**Interface edits in a nanobody directed at a MarR-family transcriptional regulator**

The site considered here poses a problem of mixed charge. On one face of the target, a helix presents a glutamate directly beside a lysine, with more lysines nearby, while the neighboring strands offer a tyrosine, a glycine and small polar residues. A binder must satisfy the acid without crowding the bases, and must also cover the flatter strand surface. The target is a DNA-binding MarR-family transcriptional regulator from Eubacteriales, and the binder is a nanobody. All structures and outcomes below were calculated, not measured, and whether any of these designs really binds is unknown.

Target sequence: MTVAQFGVLEILYHKGDLRICDIIERTLSTGGNMTVVIDNLEKEGLVGRYSDPNDRRASLISITEKGKKLVEEIFPKHVENISEIFDVLSSEEKQSLIKLLKKVSGVEI

Starting nanobody sequence: QVQLQESGGGLVQAGGSLRLSCAASGSIAGAIELTWYRQAPGKQREWVATMDRDGTLYYASSVEGRFTLSRDNAKNTVYLQMNSLKPEDTAVYYCNLLDPKGRYWGQGTQVTVSS

Folding the sequences together gives this model.
């Protein structure tokens, strides 16, 4: 599972069903490959898509119960404790990781 | 639009059994997920059991070994067999269908387990 795939699952886990455009807004993704990321998650049975009741030409993306179990296995103490997951890194390692992630995402430091 | 209708709830003594049914007005063969949830008064809705599109069954740890999920595609019906019921199982039970055409909920059926 890629970082992008996990980011999509985590957002759906916390926010509920979303359109692809809403997922793009809530991630640092530019949206170029988000359709591929979501298609791969659907093939793995980690998300499903269904017709938006307010616009039948649009789809909502929903995390499945299989997908929720996977998020919970990776963050066993609650997803809001993401900072605890990075506690294995020193302060210097965290700062380096943040710089690298900002560089990759195109966010200026 | 698919409509879901739960039935089979009621009052039962602890240690007893109930079988819940969730009848769909359309085919369930293409379902992404078929799920039961429950909600006790004043508590958040709790996941109980799911059948995924491959037919794999998942249960909450609080019900595993006591509850059995099944379906009958010919009748477009999902079943939850609940054995060895405890007062803690008292709740309104809701059926959920996730299908490519939509996500659908039933109205709920009350299960009350007396001590």
């Amino acid at each position: 599972m890629t970082v992008a795939q996990f980011g999509v699952l985590e957002i759906l886990y916390h926010k509920g069903d979303l359109r692809i455009c809403d997922i793009i807004e809530r991630t640092l993704s530019t949206g170029g490959n988000m359709t591929v990321v979501i298609d791969n998650l659907e093939k793995e049975g980690l998300v499903g898509r269904y017709s938006d009741p307010n616009d039948r030409r649009a789809s909502l993306i929903s995390i499945t119960e299989k997908g929720k179990k996977l998020v919970e296995e990776i963050f066993p103490k609650h997803v809001e404790n993401i900072s605890e997951i990075f506690d294995v890194l020193s302060s210097e390692e965290k700062q380096s990781l943040i710089k690298l992630l900002k560089k990759v995402s195109g966010v200026e430091i | 639009q698919v409509q879901l209708q739960e039935s089979g709830g009621g009052l039962v003594q602890a240690g007893g059994s109930l079988r819940l049914s969730c009848a769909a007005s359309g085919s369930i063969a293409g379902a992404i997920e078929l799920t039961w949830y429950r909600q006790a008064p004043g508590k958040q809705r709790e996941w109980v059991a799911t059948m995924d599109r491959d037919g794999t069954l998942y249960y909450a740890s609080s019900v595993e070994g006591r509850f059995t999920l099944s379906r009958d595609n010919a009748k477009n019906t999902v079943y939850l067999q609940m054995n060895s019921l405890k007062p803690e199982d008292t709740a309104v039970y809701y059926c959920n269908l996730l299908d490519p055409k939509g996500r659908y909920w039933g109205q709920g059926t009350q299960v009350t387990v007396s001590s």

Residues are numbered sequentially along each chain, not by an antibody scheme. In the starting model, the binder's CDR1 placed I32 against target G48 and E33 against target T64 and E65, with E33 also hydrogen-bonding to the backbone of E65. From the framework, Y37 hydrogen-bonded to E65 and W47 lay against it. In CDR2, T50 touched E65 and Y58 touched K69. In CDR3, L98 covered Y50, P100 paired backbone to backbone with S51, and R103 formed a salt bridge with D17, contacted Y50 and hydrogen-bonded to S62.

Step 1. The edits T50R and D99Y, in CDR2 and CDR3, were made together with R53N in CDR2. The triple variant came out far behind the start in the prediction, and the start was kept. T50 had rested on target E65, D99 had only grazed Y50, and R53 had no lasting contact. The variant's modelled pose was too uncertain to read new contacts from, so the loss cannot be assigned to any one edit.

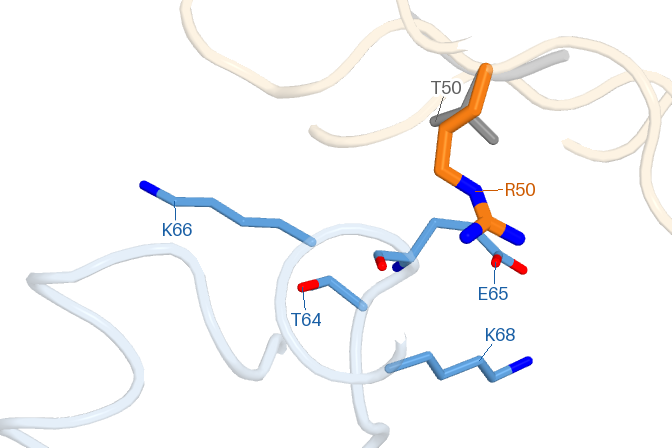
Close-up of T50R laid onto the earlier design's pose, with the old side chain in gray, the new one in orange and target residues T64, E65, K66 and K68 in blue. Only one of the repeated predictions is pictured each time, with dashes for its possible hydrogen bonds; the description keeps to bonds found in a majority of the models.

Step 2. R53D replaced a base with an acid in CDR2. It came out behind in the prediction, and R53 was retained. Neither side chain held a steady contact with the target, so the contacts do not explain the result.

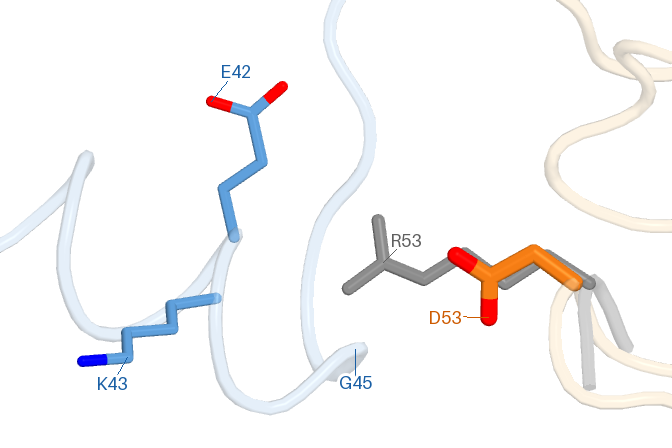
Close-up of R53D, with target residues E42, K43 and G45.

Step 3. In CDR1, E33T exchanged a charged side chain for a small polar one. The prediction put it far behind the best design so far, which stayed unchanged. E33 had touched target T64 and E65 and hydrogen-bonded to the backbone of E65; T33 instead lay against E80, in a different overall pose. Threonine is shorter and uncharged, which may be why the original placement was not held.

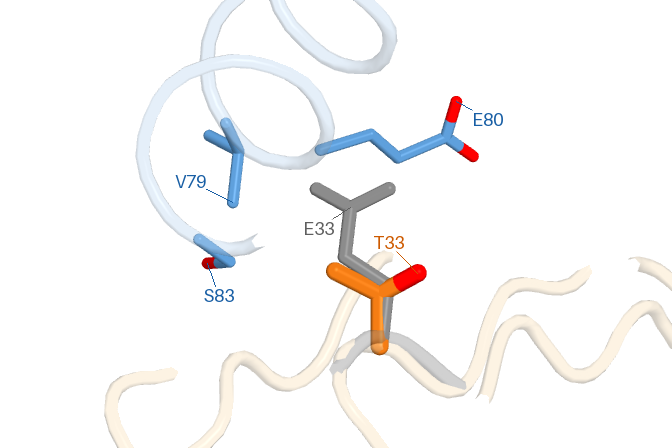
Close-up of E33T, with the old binder laid onto the new pose and target residues V79, E80 and S83.

Step 4. E33L was combined with two CDR3 edits, K101S and G102W. Again the variant came out far behind in the prediction, and none of the three was carried forward. Leucine cannot make the hydrogen bond that E33 made to the backbone of target E65, which probably contributed. K101 and G102 had made only marginal contacts, with S51 and with Y50 and S51 respectively. No dependable pose was obtained, and the shares of the three edits remain unseparated.

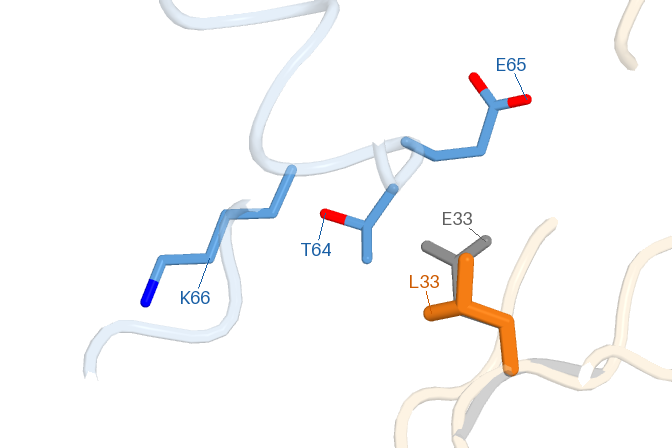
Close-up of E33L laid onto the earlier design's pose, with target residues T64, E65 and K66.

Step 5. T50F put an aromatic ring in CDR2 where a small polar side chain had been. It came out ahead in the prediction and became the best design so far. T50 had touched only target E65, whereas F50 covered both E65 and K66. Around it, E33 gained a hydrogen bond to the backbone of K66, Y37 came to rest on E65, and D52 formed a salt bridge with K66; R103 lost its salt bridge with D17. The larger surface of phenylalanine likely accounts for the wider contact.

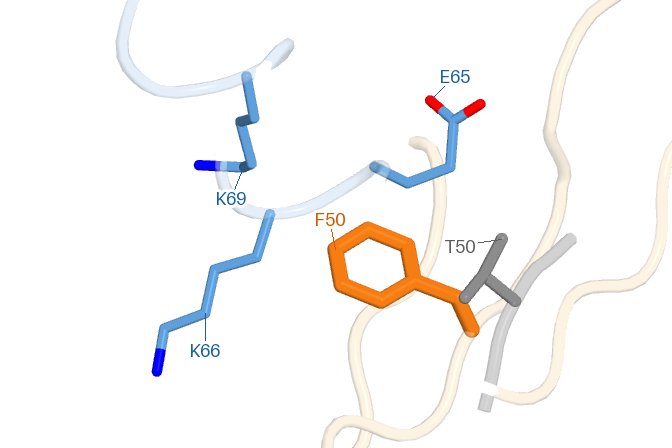
Close-up of T50F, with target residues E65, K66 and K69.

Step 6. E33S was tried on this new background. It fell far behind in the prediction, so E33 remained. By now E33 hydrogen-bonded to the backbone of both E65 and K66 while touching T64 and E65. The model with S33 gave no reliable placement; serine, short and uncharged, probably cannot replace those contacts.

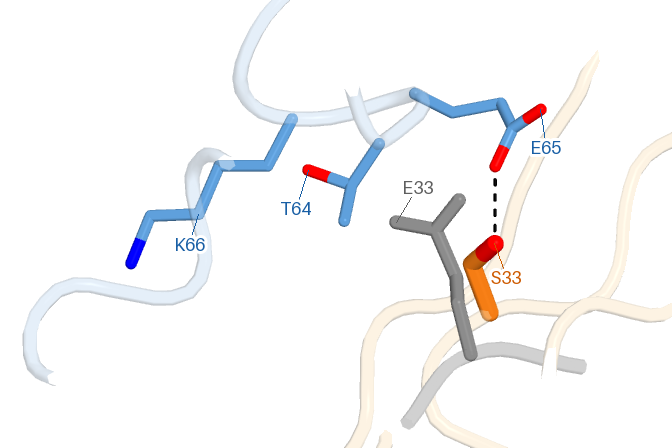
Close-up of E33S, with target residues T64, E65 and K66.

Step 7. F50L in CDR2 was paired with P100E in CDR3. Far behind in the prediction, the pair was dropped. F50 had covered target E65 and K66, and P100 had held a backbone-to-backbone hydrogen bond with S51. Leucine lacks the aromatic ring and glutamate adds a charge, but the pose was not trustworthy and the two effects cannot be told apart.

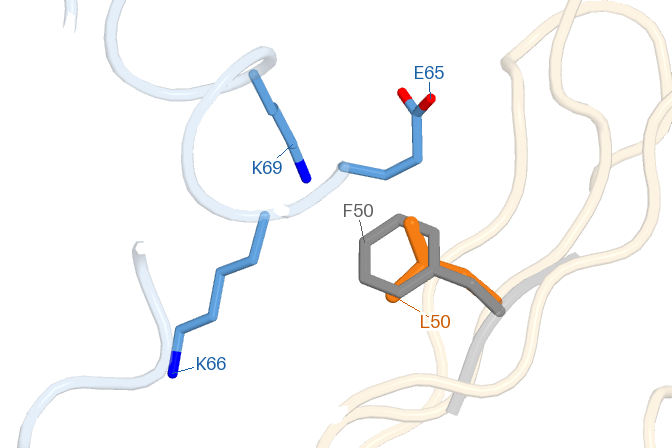
Close-up of F50L, with target residues E65, K66 and K69.

Step 8. Two CDR3 edits, L98E and R103H, were made together. The result came out far behind in the prediction, leaving the best design so far in place. L98 had been a greasy contact for target Y50, and R103 had touched Y50 while hydrogen-bonding to S62 and to the backbone of I63. Placing a charge where a nonpolar side chain had met an aromatic one was probably unfavorable, though R103H may have contributed and no firm pose emerged.

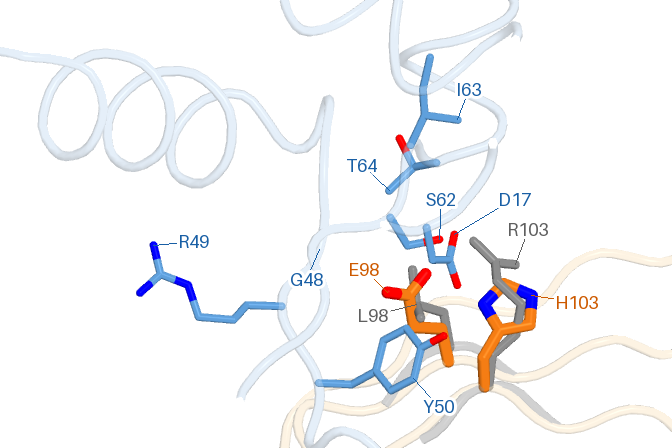
Close-up of L98E and R103H laid onto the earlier design's pose, with target residues D17, G48, R49, Y50, S62, I63 and T64.

Step 9. G102F gave the smallest residue in CDR3 a bulky ring. Alone, it came out far behind in the prediction, and G102 was kept. Both glycine and phenylalanine only brushed target Y50, so the added ring brought no real contact, while R103 lost its hydrogen bond to the backbone of I63. The bulk may have disturbed the loop.

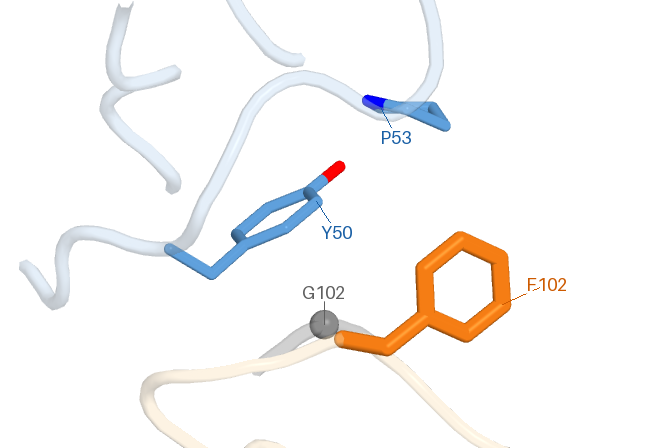
Close-up of G102F, with target residues Y50 and P53.

Step 10. E33D and T35S were introduced together in CDR1. They came out far behind in the prediction and were not kept. D33 still touched target T64 and E65 and hydrogen-bonded to the backbone of E65, but the bond to the backbone of K66 was gone, and its charge lay close to that of E65. S35 gained a hydrogen bond to E65, and R103 a salt bridge with it, while W47 left E65 and D52 lost its salt bridge with K66. Aspartate's shorter side chain may explain part of this, but T35S was not tested separately.

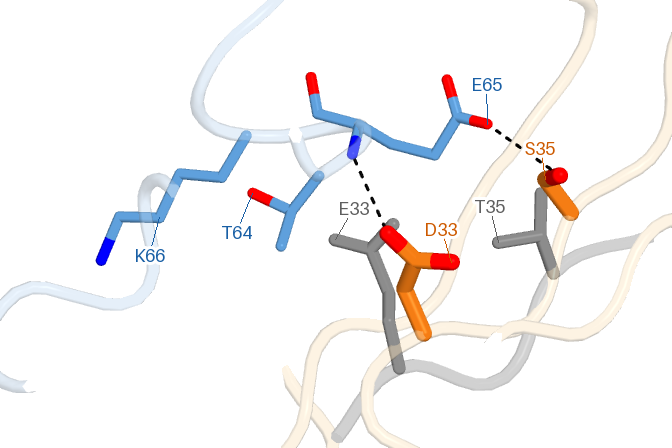
Close-up of E33D and T35S, with target residues T64, E65 and K66.

Step 11. F50T, which restored the starting residue in CDR2, was joined by A31S in CDR1 and D99T in CDR3. The combination came out behind in the prediction and was set aside. T50 touched only target E65, and the contacts with K66 made by F50, E33 and D52 all disappeared, although R103 regained its salt bridge with D17. S31 made no steady contact and T99 only grazed R49 and Y50. The smaller side chain at position 50 is a plausible cause, not an isolated one.

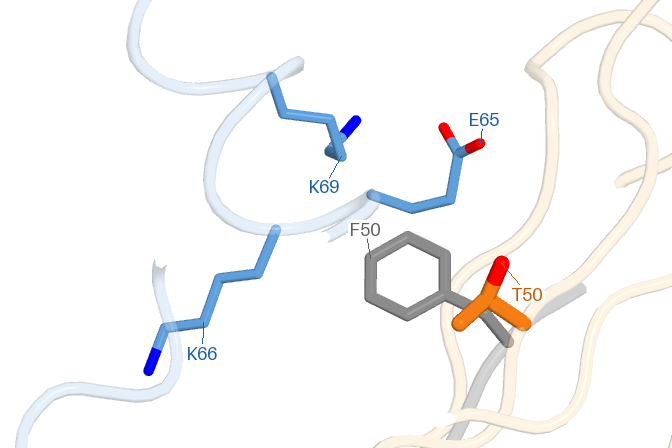
Close-up of F50T, with target residues E65, K66 and K69.

Step 12. R53N in CDR2 was combined with L98F in CDR3. The pair came out ahead in the prediction, and both edits were carried forward. R53 had no steady partner, whereas N53 hydrogen-bonded to the backbone of target K43. L98 had touched only Y50; F98 spread over G48, Y50, S62 and T64. Y58 also came to rest on K66. The larger aromatic surface at 98 probably helped, but the gain belongs to the pair.

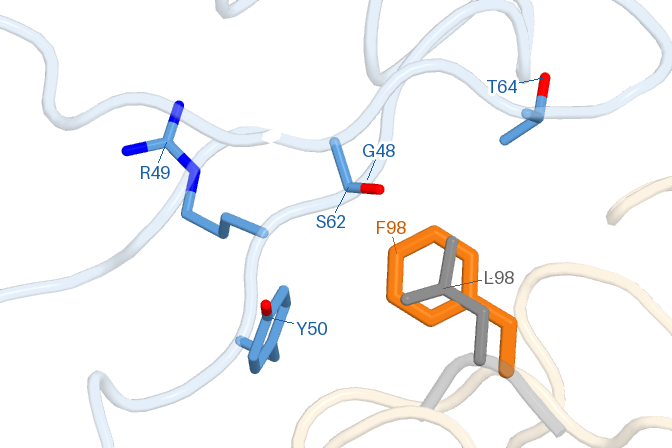
Close-up of L98F, with target residues G48, R49, Y50, S62 and T64.

Step 13. Three edits, N53Y in CDR2 with P100Y and R103S in CDR3, were made at once. Their combined outcome was far behind in the prediction, and all were discarded. At stake were N53's hydrogen bond to the backbone of target K43, P100's backbone pairing with S51, and R103's hydrogen bonds to S62 and to the backbone of I63. Serine is shorter than arginine and carries no charge, a likely handicap, but without a settled pose the three cannot be ranked.

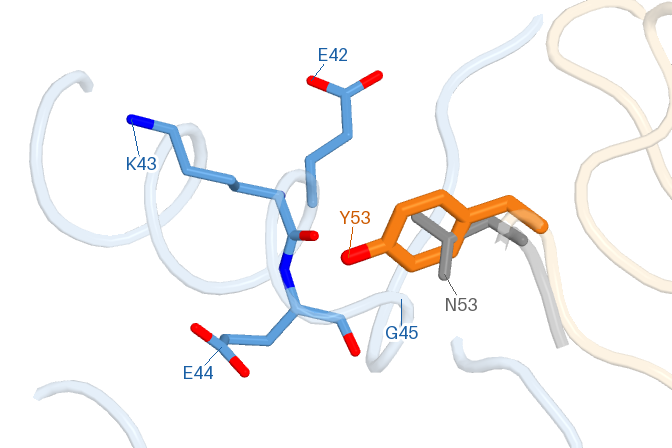
Close-up of N53Y laid onto the earlier design's pose, with target residues E42, K43, E44 and G45.

Step 14. N53D and Y58R, both in CDR2, came next. They came out far behind in the prediction, so N53 and Y58 stayed. Y58 had rested on target K66 and K69, and an arginine there would bring positive charge toward two lysines, a probable source of repulsion. N53D may also have mattered; the model gave no clear pose to decide.

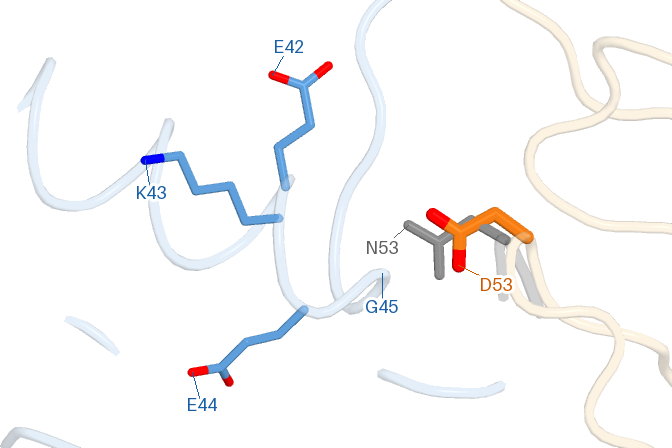
Close-up of N53D, with target residues E42, K43, E44 and G45.

Step 15. G30D in CDR1 was made with D99T and R103K in CDR3. The trio came out ahead in the prediction, and all three edits entered the best design so far. K103 formed a salt bridge with target D17 and touched Y50, keeping the hydrogen bond to S62 but not the one to the backbone of I63. D30 had no steady contact, T99 brushed R49 and Y50 much as D99 had, and Y58 lost K66. The regained charge pairing with D17 may have helped, but no edit was isolated.

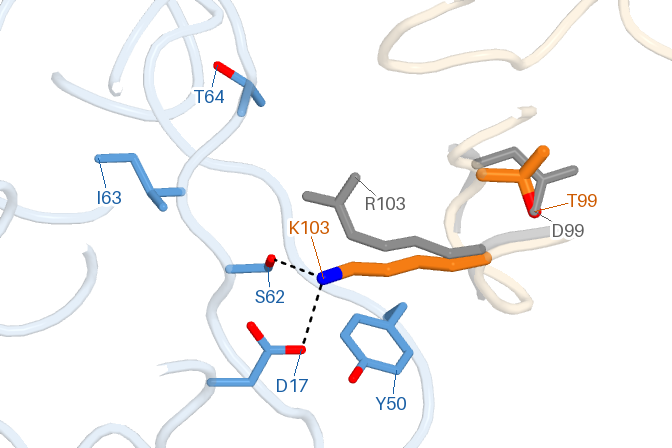
Close-up of R103K and D99T, with target residues D17, Y50, S62, I63 and T64.

Step 16. F50T and F98L returned two positions to their starting residues. The double variant came out far behind in the prediction, and both phenylalanines were retained. F50 had covered target E65, K66 and K69, but T50 reached only E65; F98 had covered G48, Y50, S62 and T64, but L98 reached only Y50. D52 also lost its contacts with K66. Reduced aromatic surface is the likely reason, with the two shares unknown.

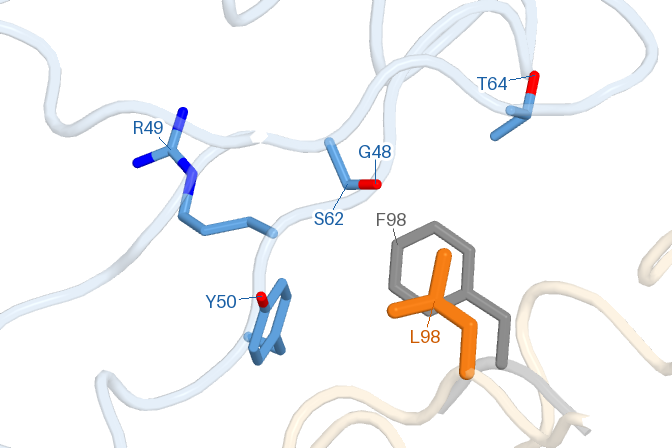
Close-up of F98L, with target residues G48, R49, Y50, S62 and T64.

Step 17. D54S removed a charge from CDR2. It came out level with the best design so far in the prediction, and D54 was kept. Neither residue had a steady contact with the target, which fits the absence of a clear effect.

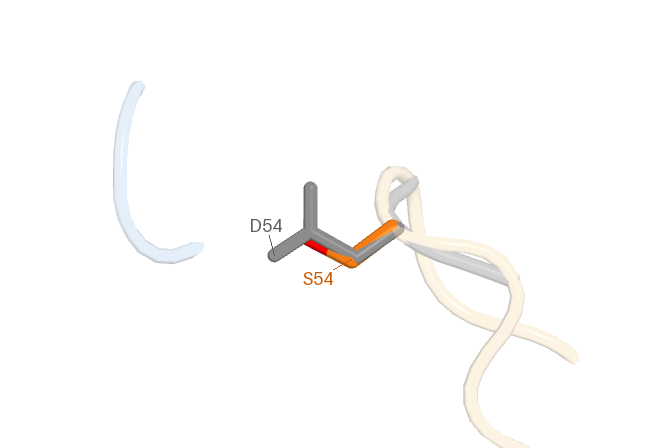
Close-up of D54S, with no target residue close enough to be drawn.

Step 18. A31Y enlarged a CDR1 side chain. In the prediction it, too, came out about even, and A31 stayed. Neither alanine nor tyrosine made a steady contact with the target, so the extra size seems to have gone unused.

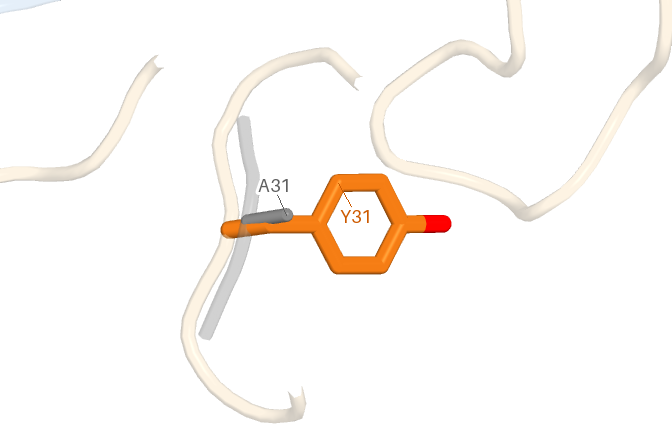
Close-up of A31Y, with no target residue close enough to be drawn.

The overall best design was therefore the one reached at step 15, carrying G30D, T50F, R53N, L98F, D99T and R103K. It came out far ahead of the start in the prediction, with a confidently modelled interface.

Final nanobody sequence: QVQLQESGGGLVQAGGSLRLSCAASGSIADAIELTWYRQAPGKQREWVAFMDNDGTLYYASSVEGRFTLSRDNAKNTVYLQMNSLKPEDTAVYYCNLFTPKGKYWGQGTQVTVSS

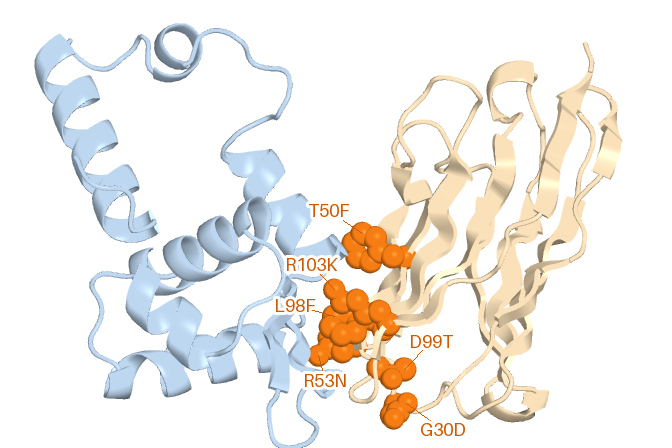
The whole final complex, with the target in pale blue, the binder in pale orange and the side chains that differ from the start as orange spheres.

What this target wants from a binder, as far as the predictions show, is an acid and two aromatic surfaces, supported by a base. At binder position 33 they favor glutamate: threonine and serine each fell far behind alone, and leucine and aspartate did so in combinations. Its length and charge both seem to matter, for contact with target T64 and the backbone of E65 and K66. At position 50, phenylalanine is favored for covering E65, K66 and K69; its gain over threonine was seen in isolation, whereas arginine and leucine failed only alongside other edits. D52, never edited, complements K66.

At position 98, a phenylalanine spanning G48, Y50, S62 and T64 is favored over leucine, and a charge there looks unwise, though every test was combined. Position 103 appears to want a long, basic side chain near D17, Y50 and S62; lysine and arginine both served, while histidine and serine appeared only in losing combinations. Position 102 is best left as glycine, since phenylalanine alone was costly. P100 and Y58 are safest unchanged, on less certain evidence, and added positive charge facing K66 and K69 is best avoided. At position 53, asparagine is favored and aspartate is not, for reasons the contacts leave partly open. Positions 31 and 54 lie away from the interface, and the single edits tried there made little predicted difference.